Scientist: The target is the cardiolipin synthase N-terminal domain-containing protein from the Terrabacteria group.

Target sequence: MAKTRWSELSDREKTAVLTVGSVQISLLLTALADIYRRPAGEIRGNKWAWVAVSFVNFIGPISYFTFGRKR

Starting antibody Fv: VH: EVQLVESGGNLVQPGGSLRLSCEVSGFPFSLFFMSWVRQAPGQGLEWLSIITKKGFAFYAESVKDRFTISRPDSKNTLYLQMNSLRAEDTGTYFCARLNLKYQSAMDVWGQGTTVTVSS VL: DIQMTQSPSSLSASVGDRVTITCQASQDIGDYLNWYQQKPGKAPKLLIYGASNLHTGVSSKFSGSGSGTHFTLTISSLQPEDIATYYCQQNGDLDISFGGGTKVEIK

Folding the sequences together gives this model.
Amino acid sequence: MAKTRWSELSDREKTAVLTVGSVQISLLLTALADIYRRPAGEIRGNKWAWVAVSFVNFIGPISYFTFGRKR
Amino acid sequence: EVQLVESGGNLVQPGGSLRLSCEVSGFPFSLFFMSWVRQAPGQGLEWLSIITKKGFAFYAESVKDRFTISRPDSKNTLYLQMNSLRAEDTGTYFCARLNLKYQSAMDVWGQGTTVTVSS
Amino acid sequence: DIQMTQSPSSLSASVGDRVTITCQASQDIGDYLNWYQQKPGKAPKLLIYGASNLHTGVSSKFSGSGSGTHFTLTISSLQPEDIATYYCQQNGDLDISFGGGTKVEIK
């Protein structure tokens, strides 16, 4: 159960929120970097669509790495 | 009615700076990618930049160190900050909406604002 | 970078003629090619997206075809209101590029 205010969270709860947020941001940035660097021919579908998808929580980047690359 | 209205085009000296605005109405601005495209007098179209719904920006190589695209959350306005302007930056600047529904085509365009870079 | 070569650079045809404009990509871009019409002094207008899909409100006299590296825009019966410059544009990669344009005039 998430609390509604930052100040009401325990140190463990604060650490968990920051850790989860950091992982999510890292996945986003890694996906965007991979979309940017990877040749278009190695991408399934359109790069701009995958850029849009990458902003959907954890699901977006994971979907890109699972389904968005040809290999 | 969907509308994009550019403004801020002006005469500037080489090395100068200018900020263009694109005021957006008639659609939920926060749901679309936006773009700037320019056209030198008598020339073709040149893509400059795209900005995502969340503010991540992509730039053409020719402008990436000099131009900055932005879309502040509290406004229905797209901006293009242009620094270190050169004569070859002279032209008409259009803002455009990208629509992922139409395979990321630029489905709505403004009428453009004219920038002249001259001594 | 994906180079888009558009031909011809200009053409002149009679009212009622069938007009074909071609666009060549330097790499395979699938069907991620769009066509725009720009009338003198006006902003571009989307005609065709995804190589062959007619955009909403665009006359069915316009049609697009092709995939990969070779694409065509066809105007089935040229009319005075079709005097414009036509541009192809690839969006298969994050580095978007336009063709050089085809200026269409009436004889």

All structures and binding effects discussed here are computed, not measured.

Numbering each chain sequentially, the first trial combines heavy-chain L100G with light-chain Y32L/D93H. L100 grazes target W48, A49 and A52, Y32 lies against target G45 and N46, and D93 forms a salt bridge with target K47. What happens?

Colleague: Predicted affinity is far lower, so the starting design remains the reference, our best so far. No reliable bound structure emerges, and the mutations' effects cannot be separated.

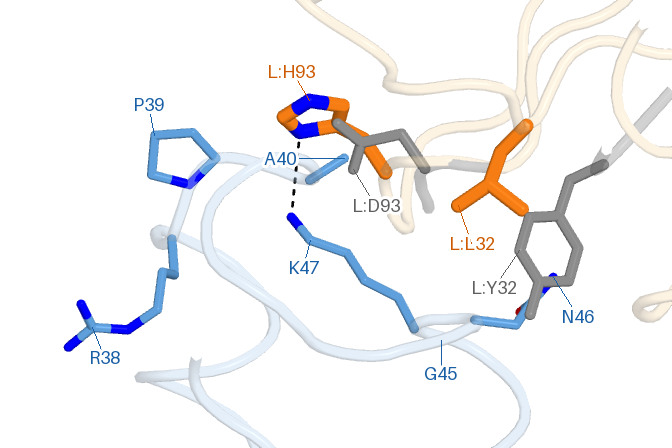
Light-chain Y32L/D93H near target A40, G45, N46 and K47, with old side chains gray, new ones orange and target residues blue. In every panel, a dashed line is a polar contact in that particular model; the description keeps to bonds found in a majority of the models.

Scientist: What about light-chain G92A? This CDR-L3 glycine only brushes target A40, N46 and K47.

Colleague: That is a better predicted binder and becomes the reference. Alanine keeps the same faint contacts, while heavy-chain S104 now meets target W48. The methyl group may steady the loop.

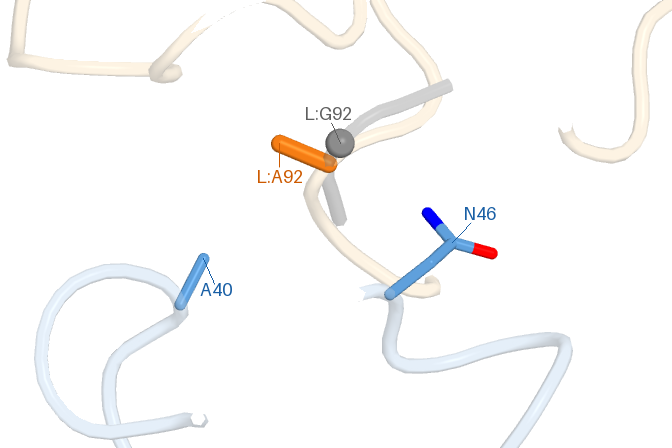
Light-chain G92A beside target A40 and N46.

Scientist: Next is heavy-chain T52V/S104A. T52 rests on target F55, and S104 touches target W48 and hydrogen-bonds to N46.

Colleague: Predicted affinity is higher, and both mutations carry forward. Valine reaches target V51 as well as F55. Alanine keeps the W48 contact, and the heavy-chain Q103 backbone now bonds to target N46. Removing hydroxyls plausibly suits this greasy helix, though neither mutation is tested alone.

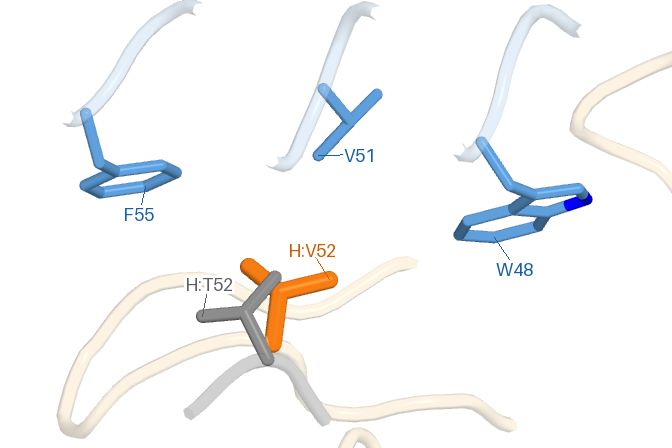
Heavy-chain T52V with target W48, V51 and F55.

Scientist: And heavy-chain F33A with light-chain D93A? F33 covers target W48, V51 and A52, while D93 pairs with target K47.

Colleague: It is a much poorer predicted binder than the reference, with no dependable placement on the target. Losing the aromatic ring, the salt bridge or both could be responsible.

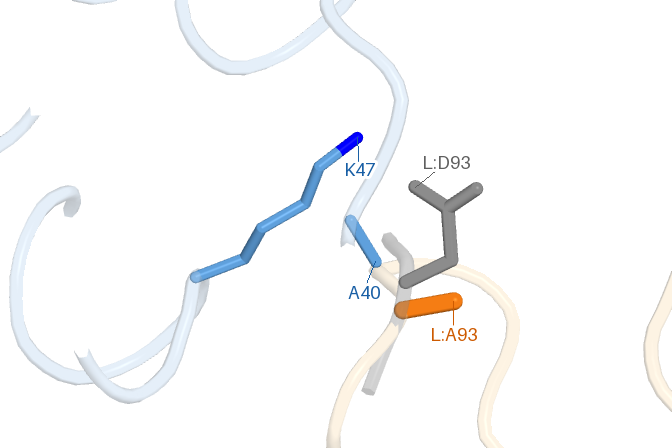
Light-chain D93A near target A40 and K47.

Scientist: How does light-chain Y32L fare alone? The CDR-L1 tyrosine lies along target G45 and N46, hydrogen-bonding to their backbone.

Colleague: Predicted affinity is essentially unchanged, and the reference stays. Leucine touches target N46 without those bonds, suggesting that the tyrosine is dispensable and that the first trial's drop involves the other mutations.

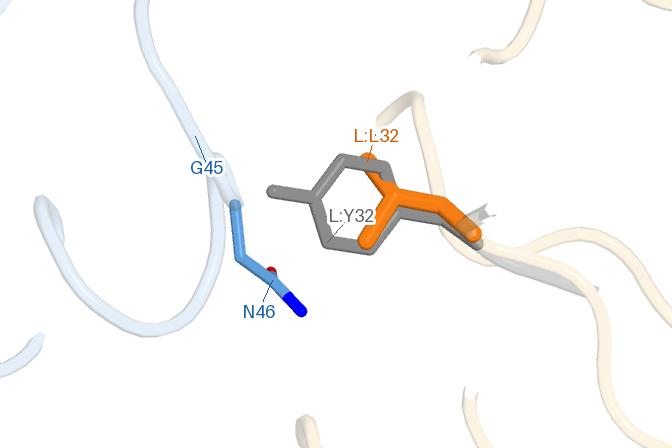
Light-chain Y32L beside target G45 and N46.

Scientist: Take heavy-chain I50K with light-chain Y32F/L94G. I50 contacts target W48, Y32 holds the target's G45–N46 loop, and L94 nestles among target I35, Y36, K47, W48 and V51.

Colleague: Predicted affinity is far lower, so none is kept. The binding geometry is uncertain, but a charge beside the tryptophan and the loss of leucine's side chain are both plausible causes.

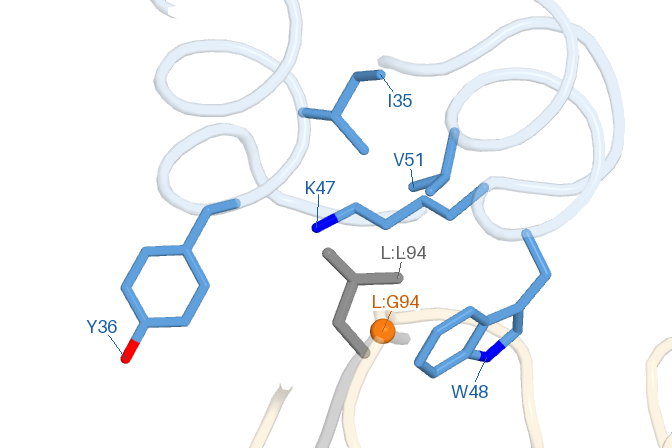
Light-chain L94G, laid onto the reference pose, amid target I35, Y36, K47, W48 and V51.

Scientist: What does light-chain L94S do by itself, in that same cluster of target residues?

Colleague: It gives a much poorer predicted binder and is dropped. No convincing complex emerges. Serine is probably too small and polar to replace a leucine that bridges the target's helices.

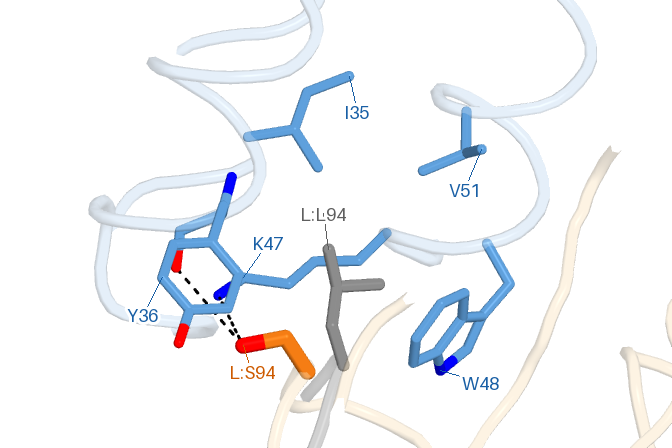
Light-chain L94S among target I35, Y36, K47, W48 and V51.

Scientist: And heavy-chain I50Y, where the CDR-H2 isoleucine sits against target W48?

Colleague: The reference holds, because predicted affinity is far lower. Tyrosine still touches target W48, but heavy-chain F58 loses that contact, and light-chain Y32 shifts toward target A40 and K47. The larger ring may crowd its neighbours and disturb the fit.

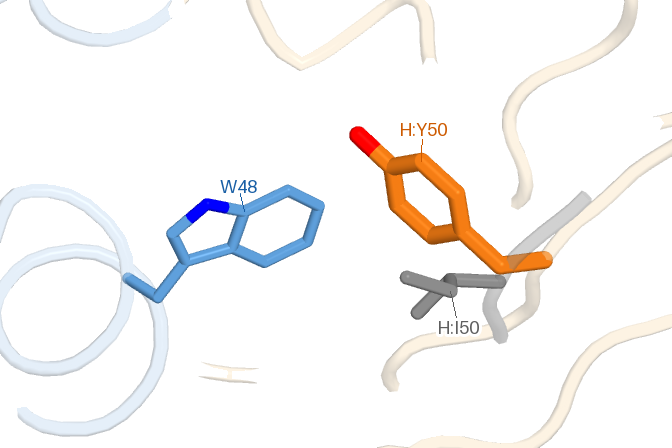
Heavy-chain I50Y next to target W48.

Scientist: Consider heavy-chain F33A/F56D. F33 meets target W48, V51 and A52, and F56 meets target L28, L32 and F55.

Colleague: This is a far poorer predicted binder and is set aside. Its position on the target is unresolved. Removing two rings and putting a carboxylate by hydrophobic helices probably costs packing, though each mutation's share is unknown.

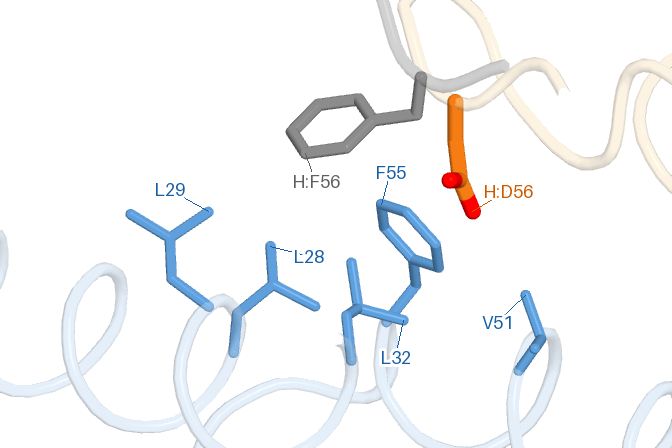
Heavy-chain F56D with target L28, L29, L32, V51 and F55.

Scientist: What of heavy-chain I50K/F58V? Both original residues touch target W48, and F58 also reaches target Y36 and V51.

Colleague: Predicted affinity is much lower, leaving the reference in place. There is no trustworthy structure to inspect, but a buried lysine and a smaller neighbour could each spoil the nonpolar enclosure of target W48.

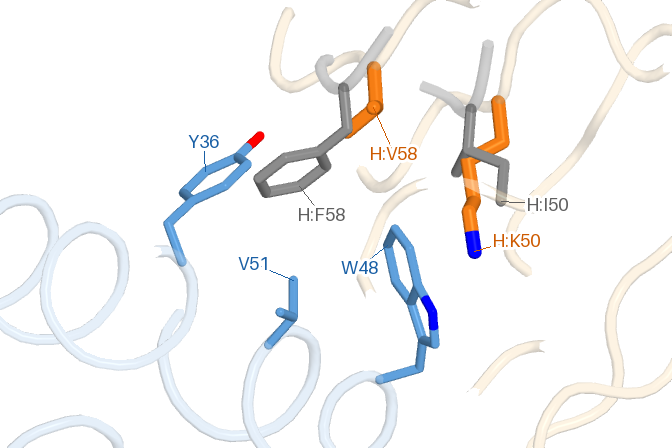
Heavy-chain I50K/F58V around target Y36, W48 and V51.

Scientist: Now heavy-chain K101A with light-chain Y32N/D95L. Y32 bonds to the backbone of target G45 and N46, while K101 and D95 make no lasting target contact.

Colleague: Predicted affinity is higher, making this the new reference. Asparagine hydrogen-bonds to target N46 and the G45 backbone. The light-chain N91 backbone replaces heavy-chain Q103 in bonding to N46, while light-chain D93 retains only its salt bridge. A compact amide may suit this loop, but the other mutations, though still without steady contacts, remove charges and could contribute.

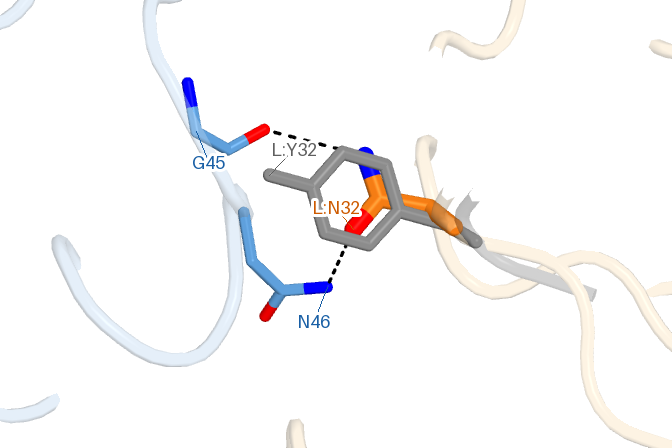
Light-chain Y32N beside target G45 and N46.

Scientist: How about light-chain Q27A/N32S/D93S? Q27 skims target A40, N32 bonds to target G45 and N46, and D93 pairs with target K47.

Colleague: It is a poorer predicted binder and is not adopted. A27 has no steady contact, S32 keeps just a bond to target N46, and S93 loses the salt bridge. The thinner polar network is a likely cause.

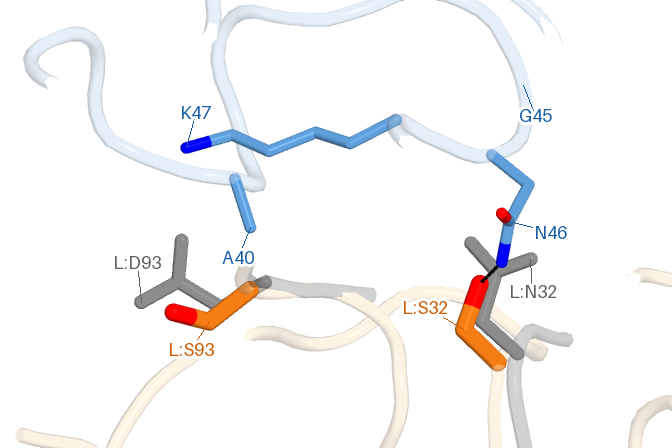
Light-chain N32S/D93S near target A40, G45, N46 and K47.

Scientist: And light-chain N32V alone, replacing the amide that bonds to target G45 and N46?

Colleague: Predicted affinity is lower, so asparagine stays. Valine hardly reaches either residue, and the backbone bond to target N46 passes from light-chain N91 back to heavy-chain Q103. Valine seems to offer neither asparagine's hydrogen bonds nor leucine's reach.

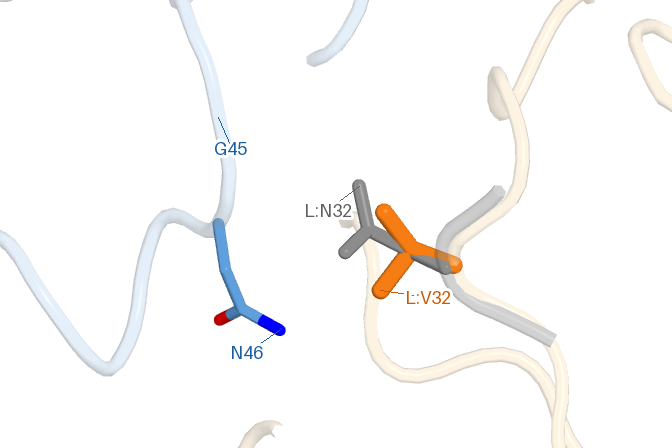
Light-chain N32V with target G45 and N46.

Scientist: Next, heavy-chain L100Y with light-chain N32D. L100 leans on target W48, and N32 engages the target's G45–N46 loop.

Colleague: The pair makes a much poorer predicted binder and is discarded. Tyrosine meets target A52 instead of W48, which heavy-chain V52 also loses. Aspartate keeps target N46 but not the G45 bond, perhaps because it lacks the amide's donor. Either mutation could be at fault.

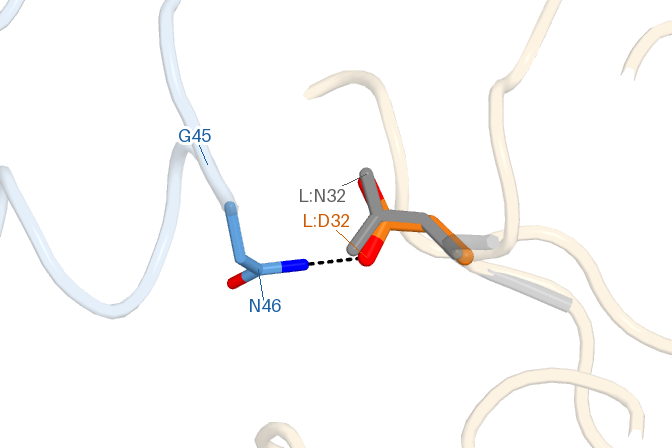
Light-chain N32D beside target G45 and N46.

Scientist: What about heavy-chain K53L/A104G with light-chain L94A? K53 touches target F55, A104 touches target W48, and L94 sits among target I35, Y36, K47, W48 and V51.

Colleague: Predicted affinity is far lower, and the reference stands. No clear binding mode appears. Shortening L94 is a suspect, given L94S, but this trial does not isolate it.

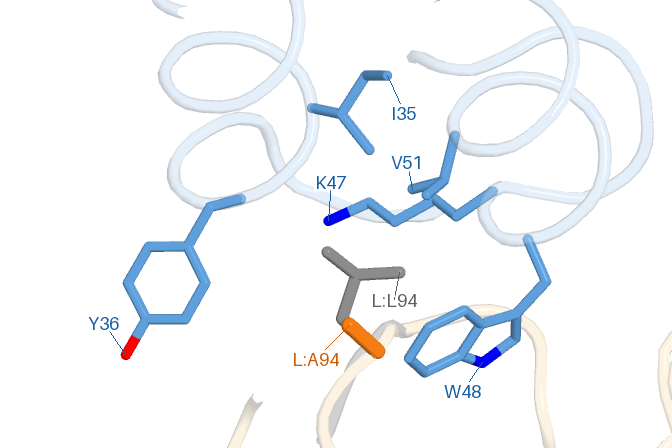
Light-chain L94A, laid onto the reference pose, amid target I35, Y36, K47, W48 and V51.

Scientist: Which design is best overall?

Colleague: The one carrying heavy-chain T52V/K101A/S104A and light-chain Y32N/G92A/D95L. Its predicted affinity is far higher than the starting design's, with moderate confidence in the modelled interface.

Final sequence: VH: EVQLVESGGNLVQPGGSLRLSCEVSGFPFSLFFMSWVRQAPGQGLEWLSIIVKKGFAFYAESVKDRFTISRPDSKNTLYLQMNSLRAEDTGTYFCARLNLAYQAAMDVWGQGTTVTVSS VL: DIQMTQSPSSLSASVGDRVTITCQASQDIGDNLNWYQQKPGKAPKLLIYGASNLHTGVSSKFSGSGSGTHFTLTISSLQPEDIATYYCQQNADLLISFGGGTKVEIK

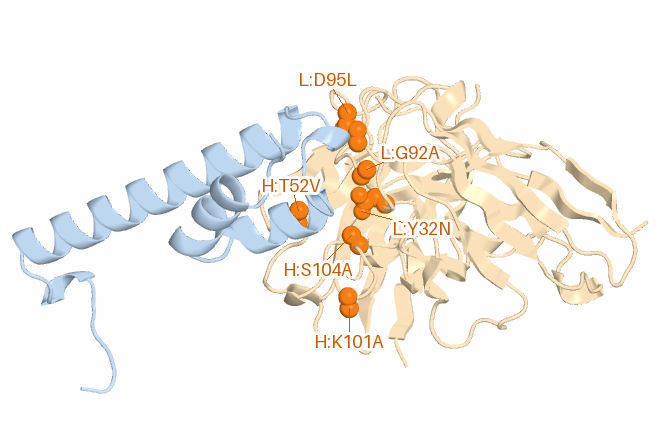
The final complex, with the target pale blue, the binder pale orange and mutated side chains as orange spheres.

Scientist: So what does this target want from a binder?

Colleague: The predictions favor a snug nonpolar enclosure for target W48, built from heavy-chain F33, I50, V52, F58, L100 and A104 and light-chain L94 and I96. The clearest evidence is for leucine at light-chain 94 and isoleucine over tyrosine at heavy-chain 50. Aromatic heavy-chain F56 extends the patch to target L28, L32 and F55.

At the polar edge, they favor alanine at light-chain 92, asparagine at light-chain 32 for target G45 and N46, and probably aspartate at light-chain 93 for target K47. They argue against a small polar residue at light-chain 94 or extra bulk at heavy-chain 50 and, on evidence from combined mutations only, against removing the aromatic rings or adding charge to the hydrophobic patch.